# Reading a nanobody interface with FliW

The starting design was a nanobody (VHH) modelled with all three CDR loops against the flagellar assembly factor FliW from Treponema sp. Every structure and every effect on binding below came from a computer model's assessment, and none was measured.

Target sequence: MSEQSEIFEKKLLIEKGLLGFETITNYSLTHADLEPFMWLKAEGEKNLAFLVVDPFILFSDYEIDVDDNSLSEIDIKNPSDVVVLTILTVSKTGEEPTANLQGPVIVNKNNNKAIQVVLSDPRWMTKHSITNQLETRGA

Starting nanobody: QVQLQESGGGLVQPGGSLRLSCAASGSISKIYSVGWYRQAPGKQRELVAAIYAFDYTSYADSVKGRFTISRDNAKNTVYLQMNSLKPEDTAVYYCTAIGGRNFRRYWGQGTQVTVSS

Structure prediction before any mutation:
Amino acid sequence: MSEQSEIFEKKLLIEKGLLGFETITNYSLTHADLEPFMWLKAEGEKNLAFLVVDPFILFSDYEIDVDDNSLSEIDIKNPSDVVVLTILTVSKTGEEPTANLQGPVIVNKNNNKAIQVVLSDPRWMTKHSITNQLETRGA
Amino acid sequence: QVQLQESGGGLVQPGGSLRLSCAASGSISKIYSVGWYRQAPGKQRELVAAIYAFDYTSYADSVKGRFTISRDNAKNTVYLQMNSLKPEDTAVYYCTAIGGRNFRRYWGQGTQVTVSS
């Protein structure tokens, strides 16, 4: 009865790494305490983890155009194979939390390969405040 | 291109139930996520429920335990079962899907739900 939830964990391979952390390629993705957030944790690095979320949950007008080369690098065949994650920044000093909508991480859920892309659409910036989206969701 | 058509809205008394349906043209298996948003007069459009990747479902706190989202891929249809309806649930409900090559969001035309005694 008390053991009904499944533990969610996906081992991800990010062959080109994340921007600023290009030498680290093995990550795990697990649920964070507050839904719908997740932890993207660097394997073998005790102090490196990123808070992430599917940006379509928070931003109703978000849309992305991922170049075919990036999709091909992780063997994406169909949009239904994709998971999209954005990296969040939570300030310790009272600044509003932000999402990097310009640099989403694209995951192939069938093989767990991922790539961080940089979008060219000028609507998407590296620091989008998420305070309003959190208030709208009632979180 | 994906087109979405809602049905099932209407007038209902508080405590009642409605089931919204959304028919999608094209294969729903090519769709990244499906969901329902609502917009009350003078308010911003807000998420009600969605099914995202990894079959993660998300619900607005105000509807948790009362509303259930589901989809039937064989019928290319998305549903929102709404139980224990309250006047605060009164809004235009929009079906939405994210899909296609560019991961664009598509919207239905909306269906009015009115909860009033």

Residues are numbered sequentially along each chain, not by an antibody scheme. CDR1 sat against target S80–V84 and D54, CDR2 spanned target F8, K10, P36 and I57, and CDR3 ran along target S60–D68. Each mutant was made from, and compared with, the best design so far, called the baseline.

## The surface under CDR1 and CDR2

The first mutant was S29M/Y32T/F54L/R105Y. Binder S29 had hydrogen-bonded through its backbone to target S80, while Y32 had lain against target F56 and V82–V84, bonding to D54 and the V84 backbone. Binder F54 had contacted target F8, K10, L29, V83 and K109, and R105 had bonded to the backbone of target F56 and S60.

The predicted interface was less stable. M29 found no lasting partner, T32 reached only target S80, L54 met only M38 and V83, and Y105 kept the F56 bond but not the S60 bond. Shrinking two aromatic residues probably hurt, though no mutation could be blamed individually.

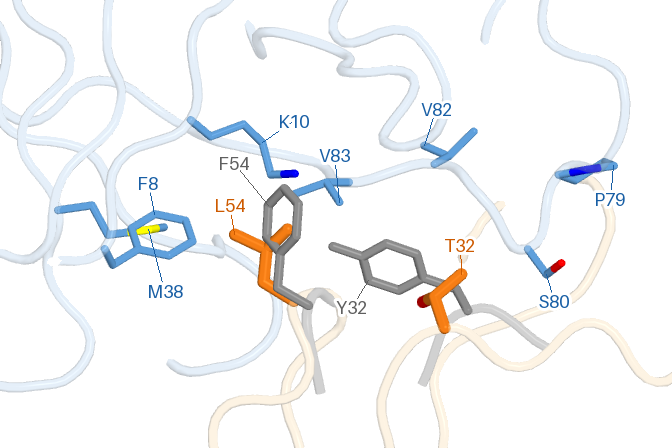
F54L and Y32T near target F8, K10, S80 and V83, with old side chains gray, new ones orange and target residues blue. The close-ups each come from a single predicted structure, whose polar contacts are dashed; the text counts only contacts that most of the models share.

Y52L replaced a CDR2 tyrosine that rested against target F56 and I57. Modelled binding rose, and this became the baseline. L52 kept only the I57 contact, but binder L47 now met I57 too. A compact hydrophobic side chain may have let the nanobody settle better around that isoleucine.

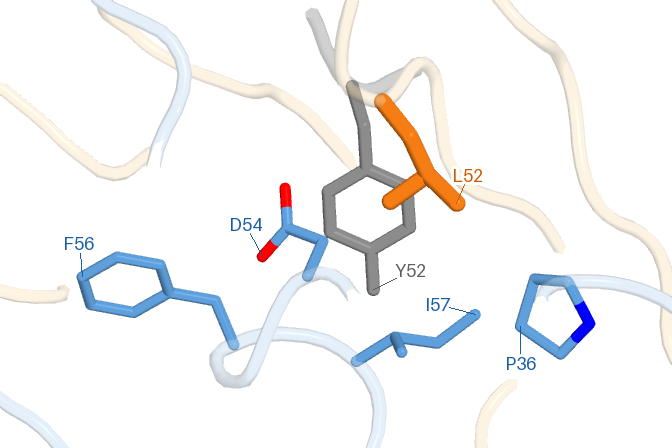
Y52L with target P36, D54, F56 and I57.

S58W enlarged a CDR2 serine that only grazed target I57. The mutation compromised predicted affinity. W58 lay against target P36 and I57, so it added contact, and the contacts alone did not explain the loss.

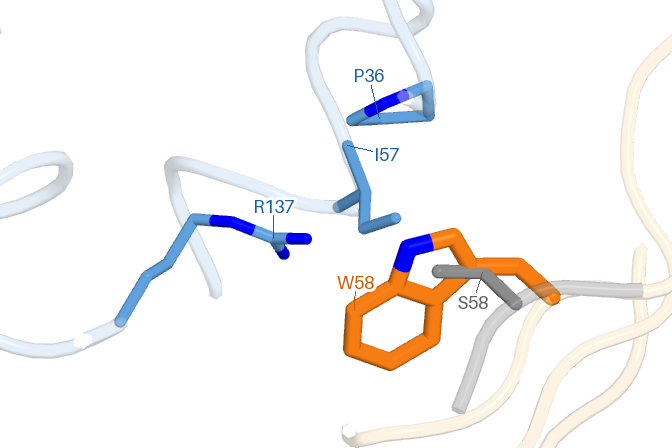
S58W with target P36, I57 and R137.

Y32R exchanged the tyrosine lying among target D54, F56 and V82–V84 for a flexible, charged side chain. The modelled interface became much less stable. R32 merely brushed target P79, S80 and V82, although binder K30 gained contact with S80. Arginine formed no salt bridge with target D54 and apparently could not replace a ring on this largely nonpolar patch.

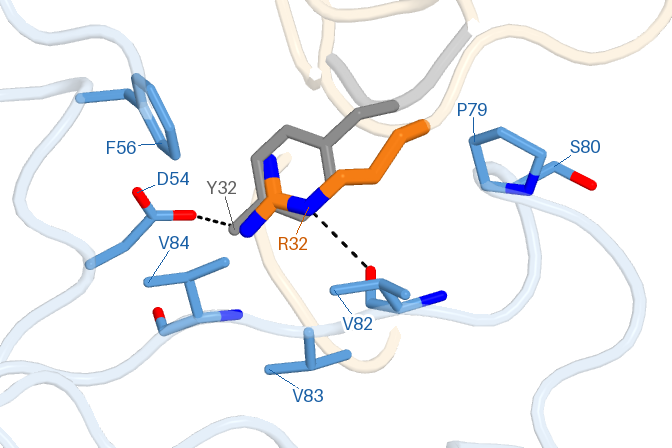
Y32R with target D54, F56 and V82–V84.

## CDR3 and its neighboring loops

R104G removed the side chain that formed a salt bridge with target E63. Computed binding dropped sharply, and G104 scarcely reached E63. Losing the charge pair was the likely cause, perhaps compounded by glycine loosening the loop.

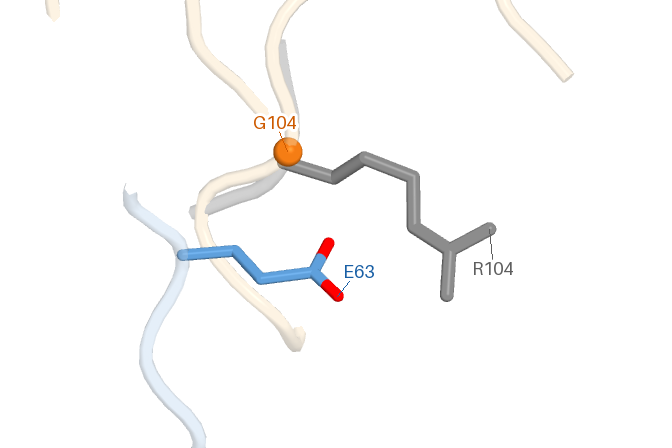
R104G with target E63.

Next came L52F/A53L/G100A/R104K. Binder L52 had contacted target I57, A53 had contacted V83, G100 had grazed P79, and R104 had paired with E63. These mutations severely compromised predicted affinity.

F52 added contacts with target P36 and D54, L53 with D54 and L85, and A100 settled against P79. However, K104 hardly met E63, and binder R101 shifted onto target P79, losing its bonds to D65 and V66. The weakened polar network may have outweighed the extra packing. Lysine did not preserve the salt bridge here, although it was never tested alone.

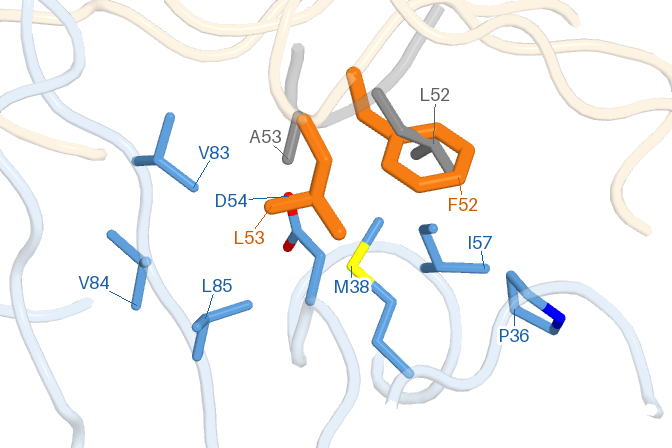
A53L and L52F with target P36, D54, I57, V83 and L85.

In I31F/F54P/I98R/F103L, the original binder I31 had skimmed target S80, and F54 had contacted F8, K10, V83 and K109. Binder I98 had rested on target F56, and F103 on I64, P79 and V82. The resulting interface was predicted to be less stable.

F31 remained peripheral, L103 met target F56, I64 and P79, and R98 added bonds to the backbone of S60, Y62 and A139. P54 retained only V83, and binder Y32 lost its contact with that valine. Removing the ring at 54 was one plausible cause among several.

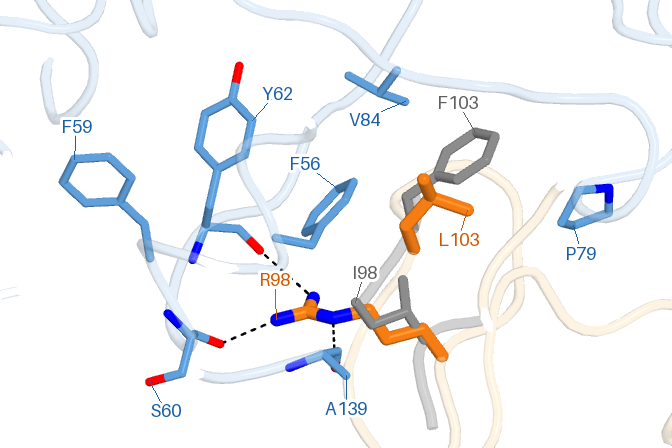
F103L and I98R with target F56, S60, Y62, P79 and A139.

## The rim near target P79 and the loops around it

K30D reversed the charge of a CDR1 lysine that hydrogen-bonded to target N78 and leaned on P79. Binding rose in the model, and the mutation was carried forward. D30 made only glancing contact with P79, so direct contacts did not account for the gain.

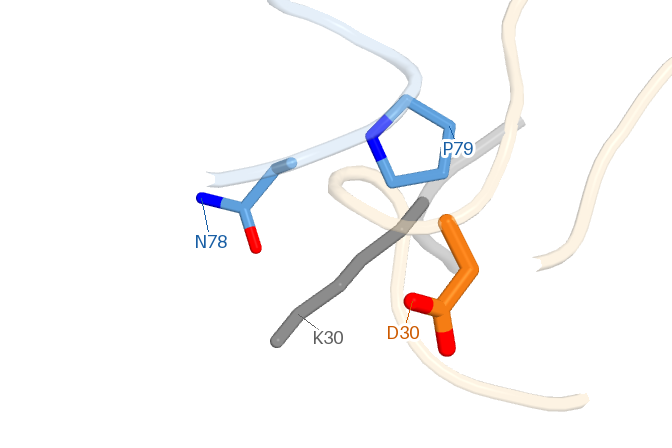
K30D with target N78 and P79.

A53S/Y56R/G99A/F103L followed. Binder A53 had touched target V83, Y56 had contacted H31 and hydrogen-bonded to E35, and G99 had no consistent partner. Binder F103 had lain against target F56, I64, P79 and V82. Together the mutations boosted predicted affinity, and all entered the baseline.

S53 kept V83, R56 kept H31, A99 stayed off the target, and L103 kept I64 and P79. Alanine might have stiffened CDR3, but the contacts offered no clear explanation. F103L had now appeared in both a losing and a winning combination, leaving its own effect unknown.

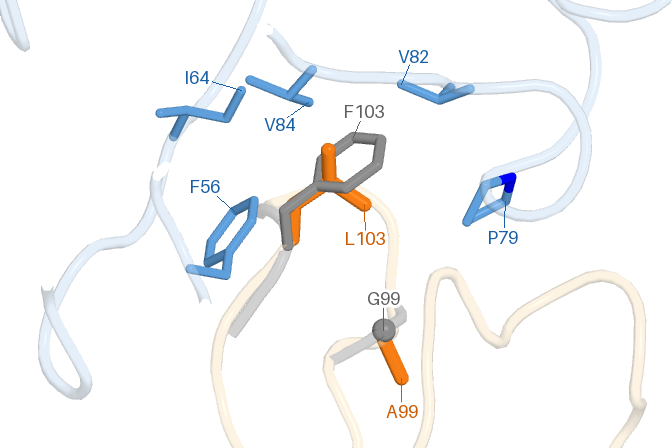
F103L and G99A with target F56, I64, P79 and V82.

The next mutant was I31V/L52R/I98V/N102S. Binder I31 had brushed target P79 and S80, while L52 had contacted I57, I98 had contacted F56, and N102 had contacted D65. The computed interface was less stable.

Both valines kept their predecessors' partners, and S102 traded D65 for a backbone bond with target I64. R52 kept I57 and gained a salt bridge with E35, while binder S58 lost a hydrogen bond to target R137. Placing a charge beside I57 may have been costly, but that effect was not isolated.

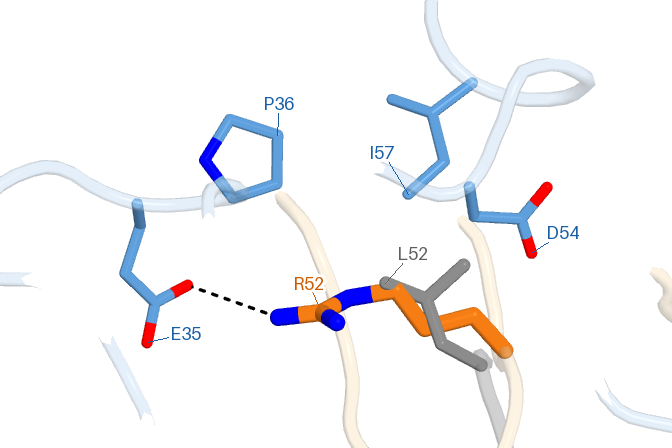
L52R with target E35, P36, D54 and I57.

## The acidic stretch and the nonpolar patches

R101Y replaced an arginine that formed salt bridges with target D65 and D68, bonded to the V66 backbone and touched L71. Predicted binding fell steeply. Y101 kept L71, met N78 and P79, and bonded to the K77 backbone, while binder R104 lost its hold on target E63. A neutral ring apparently could not satisfy the acidic stretch, and the disturbance spread along CDR3.

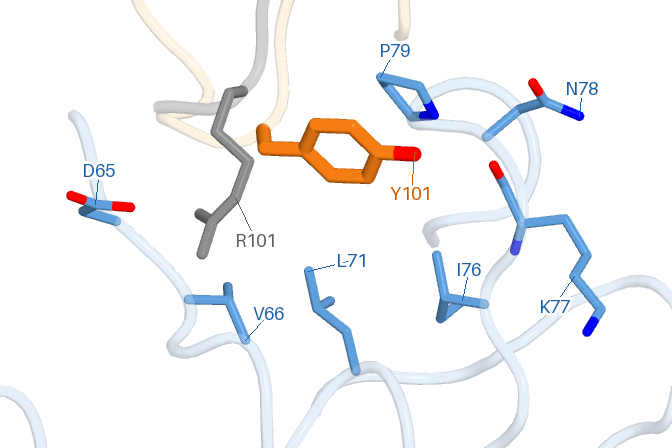
R101Y with target D65, V66, L71, K77 and P79.

F54Q put a polar amide in place of the ring contacting target F8, K10, L29, V83 and K109. The mutation greatly compromised modelled affinity. Q54 kept only V83. Like leucine and proline before it, glutamine failed to reach F8 and the lysines, suggesting that this site needed a broad hydrophobic ring.

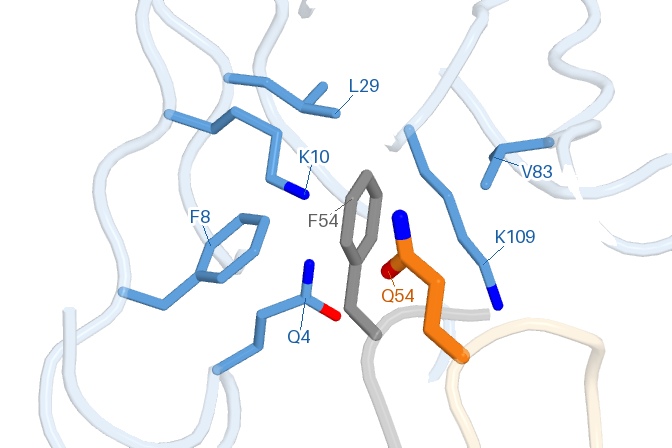
F54Q with target F8, K10, L29, V83 and K109.

## The target backbone and nearby side chains

R105V shortened the arginine that lay against target S60 and bonded to the backbone of F56 and S60. The predicted interface was far less stable. V105 only skimmed S60. Valine's side chain cannot donate hydrogen bonds, which probably explained the loss; the earlier tyrosine had preserved only part of this bonding.

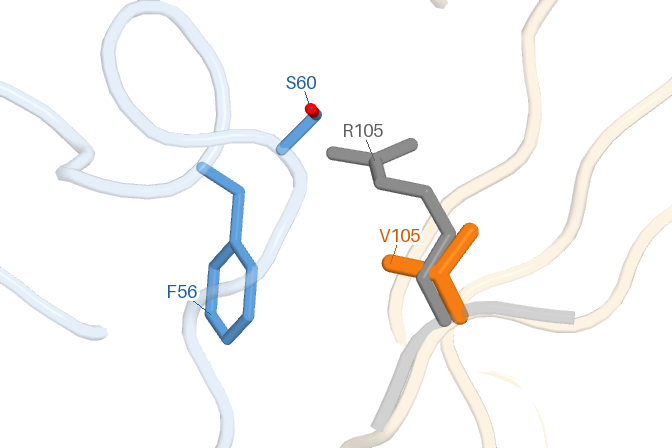
R105V with target F56 and S60.

Y32G removed the side chain that covered target F56 and V82–V84 and bonded to D54 and V84. Binding dropped heavily in the model. G32 was left with a faint contact to target S80. Together with the threonine and arginine variants, this suggested that tyrosine mattered for its combination of ring and hydroxyl.

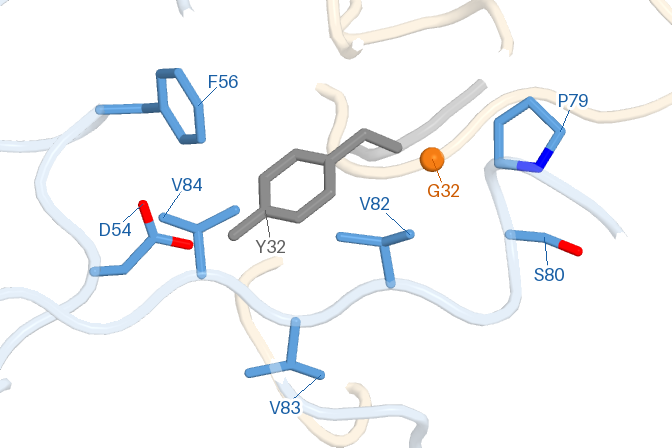
Y32G with target D54, F56, S80 and V82–V84.

N102F put a ring in place of the asparagine resting against target D65. The mutation left predicted affinity about the same and was not carried forward. F102 kept the D65 contact and made a backbone-to-backbone bond with target I64. Serine had made that bond too, so this position seemed to depend little on its side chain.

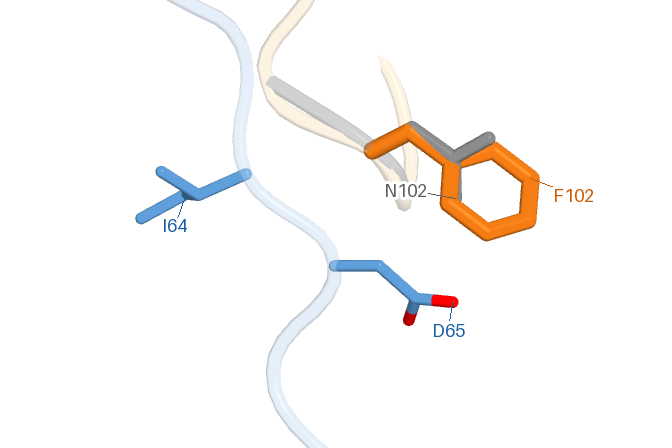
N102F with target I64 and D65.

## What FliW wants from a binder

The best design carried K30D/Y52L/A53S/Y56R/G99A/F103L. Its interface was predicted with confidence and ranked far above the starting one.

Final nanobody: QVQLQESGGGLVQPGGSLRLSCAASGSISDIYSVGWYRQAPGKQRELVAAILSFDRTSYADSVKGRFTISRDNAKNTVYLQMNSLKPEDTAVYYCTAIAGRNLRRYWGQGTQVTVSS

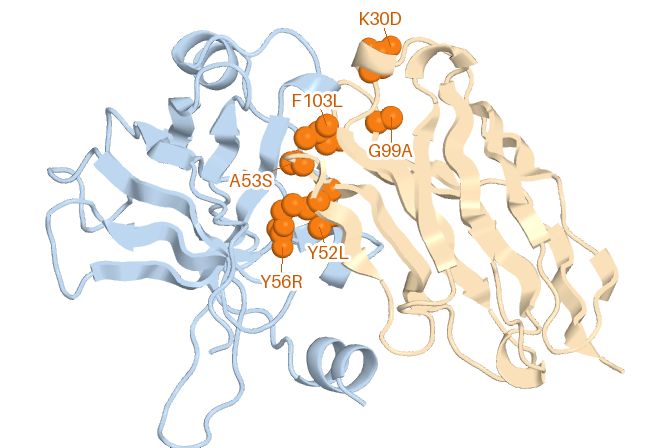
The final complex, with the target pale blue, the binder pale orange and side chains that differ from the start as orange spheres.

The predictions favored two aromatic anchors on the binder: Y32, covering target F56 and V82–V84 while bonding to D54, and F54, lying among target F8, K10, L29, V83 and K109. They also favored arginines along CDR3, with R101 pairing with target D65 and D68, R104 with E63, and R105 bonding to the backbone of F56 and S60. Every single substitution at these anchors caused a large predicted loss.

Around the anchors, the model preferred leucine to tyrosine at binder position 52, beside target I57, and aspartate to lysine at 30. Position 102 tolerated a ring, while the changes at 53, 56, 99 and 103 were supported only as a group. The predictions argued against shrinking or charging the aromatic anchors, neutralizing those arginines, or placing tryptophan at 58, even when a substitution brought new contacts.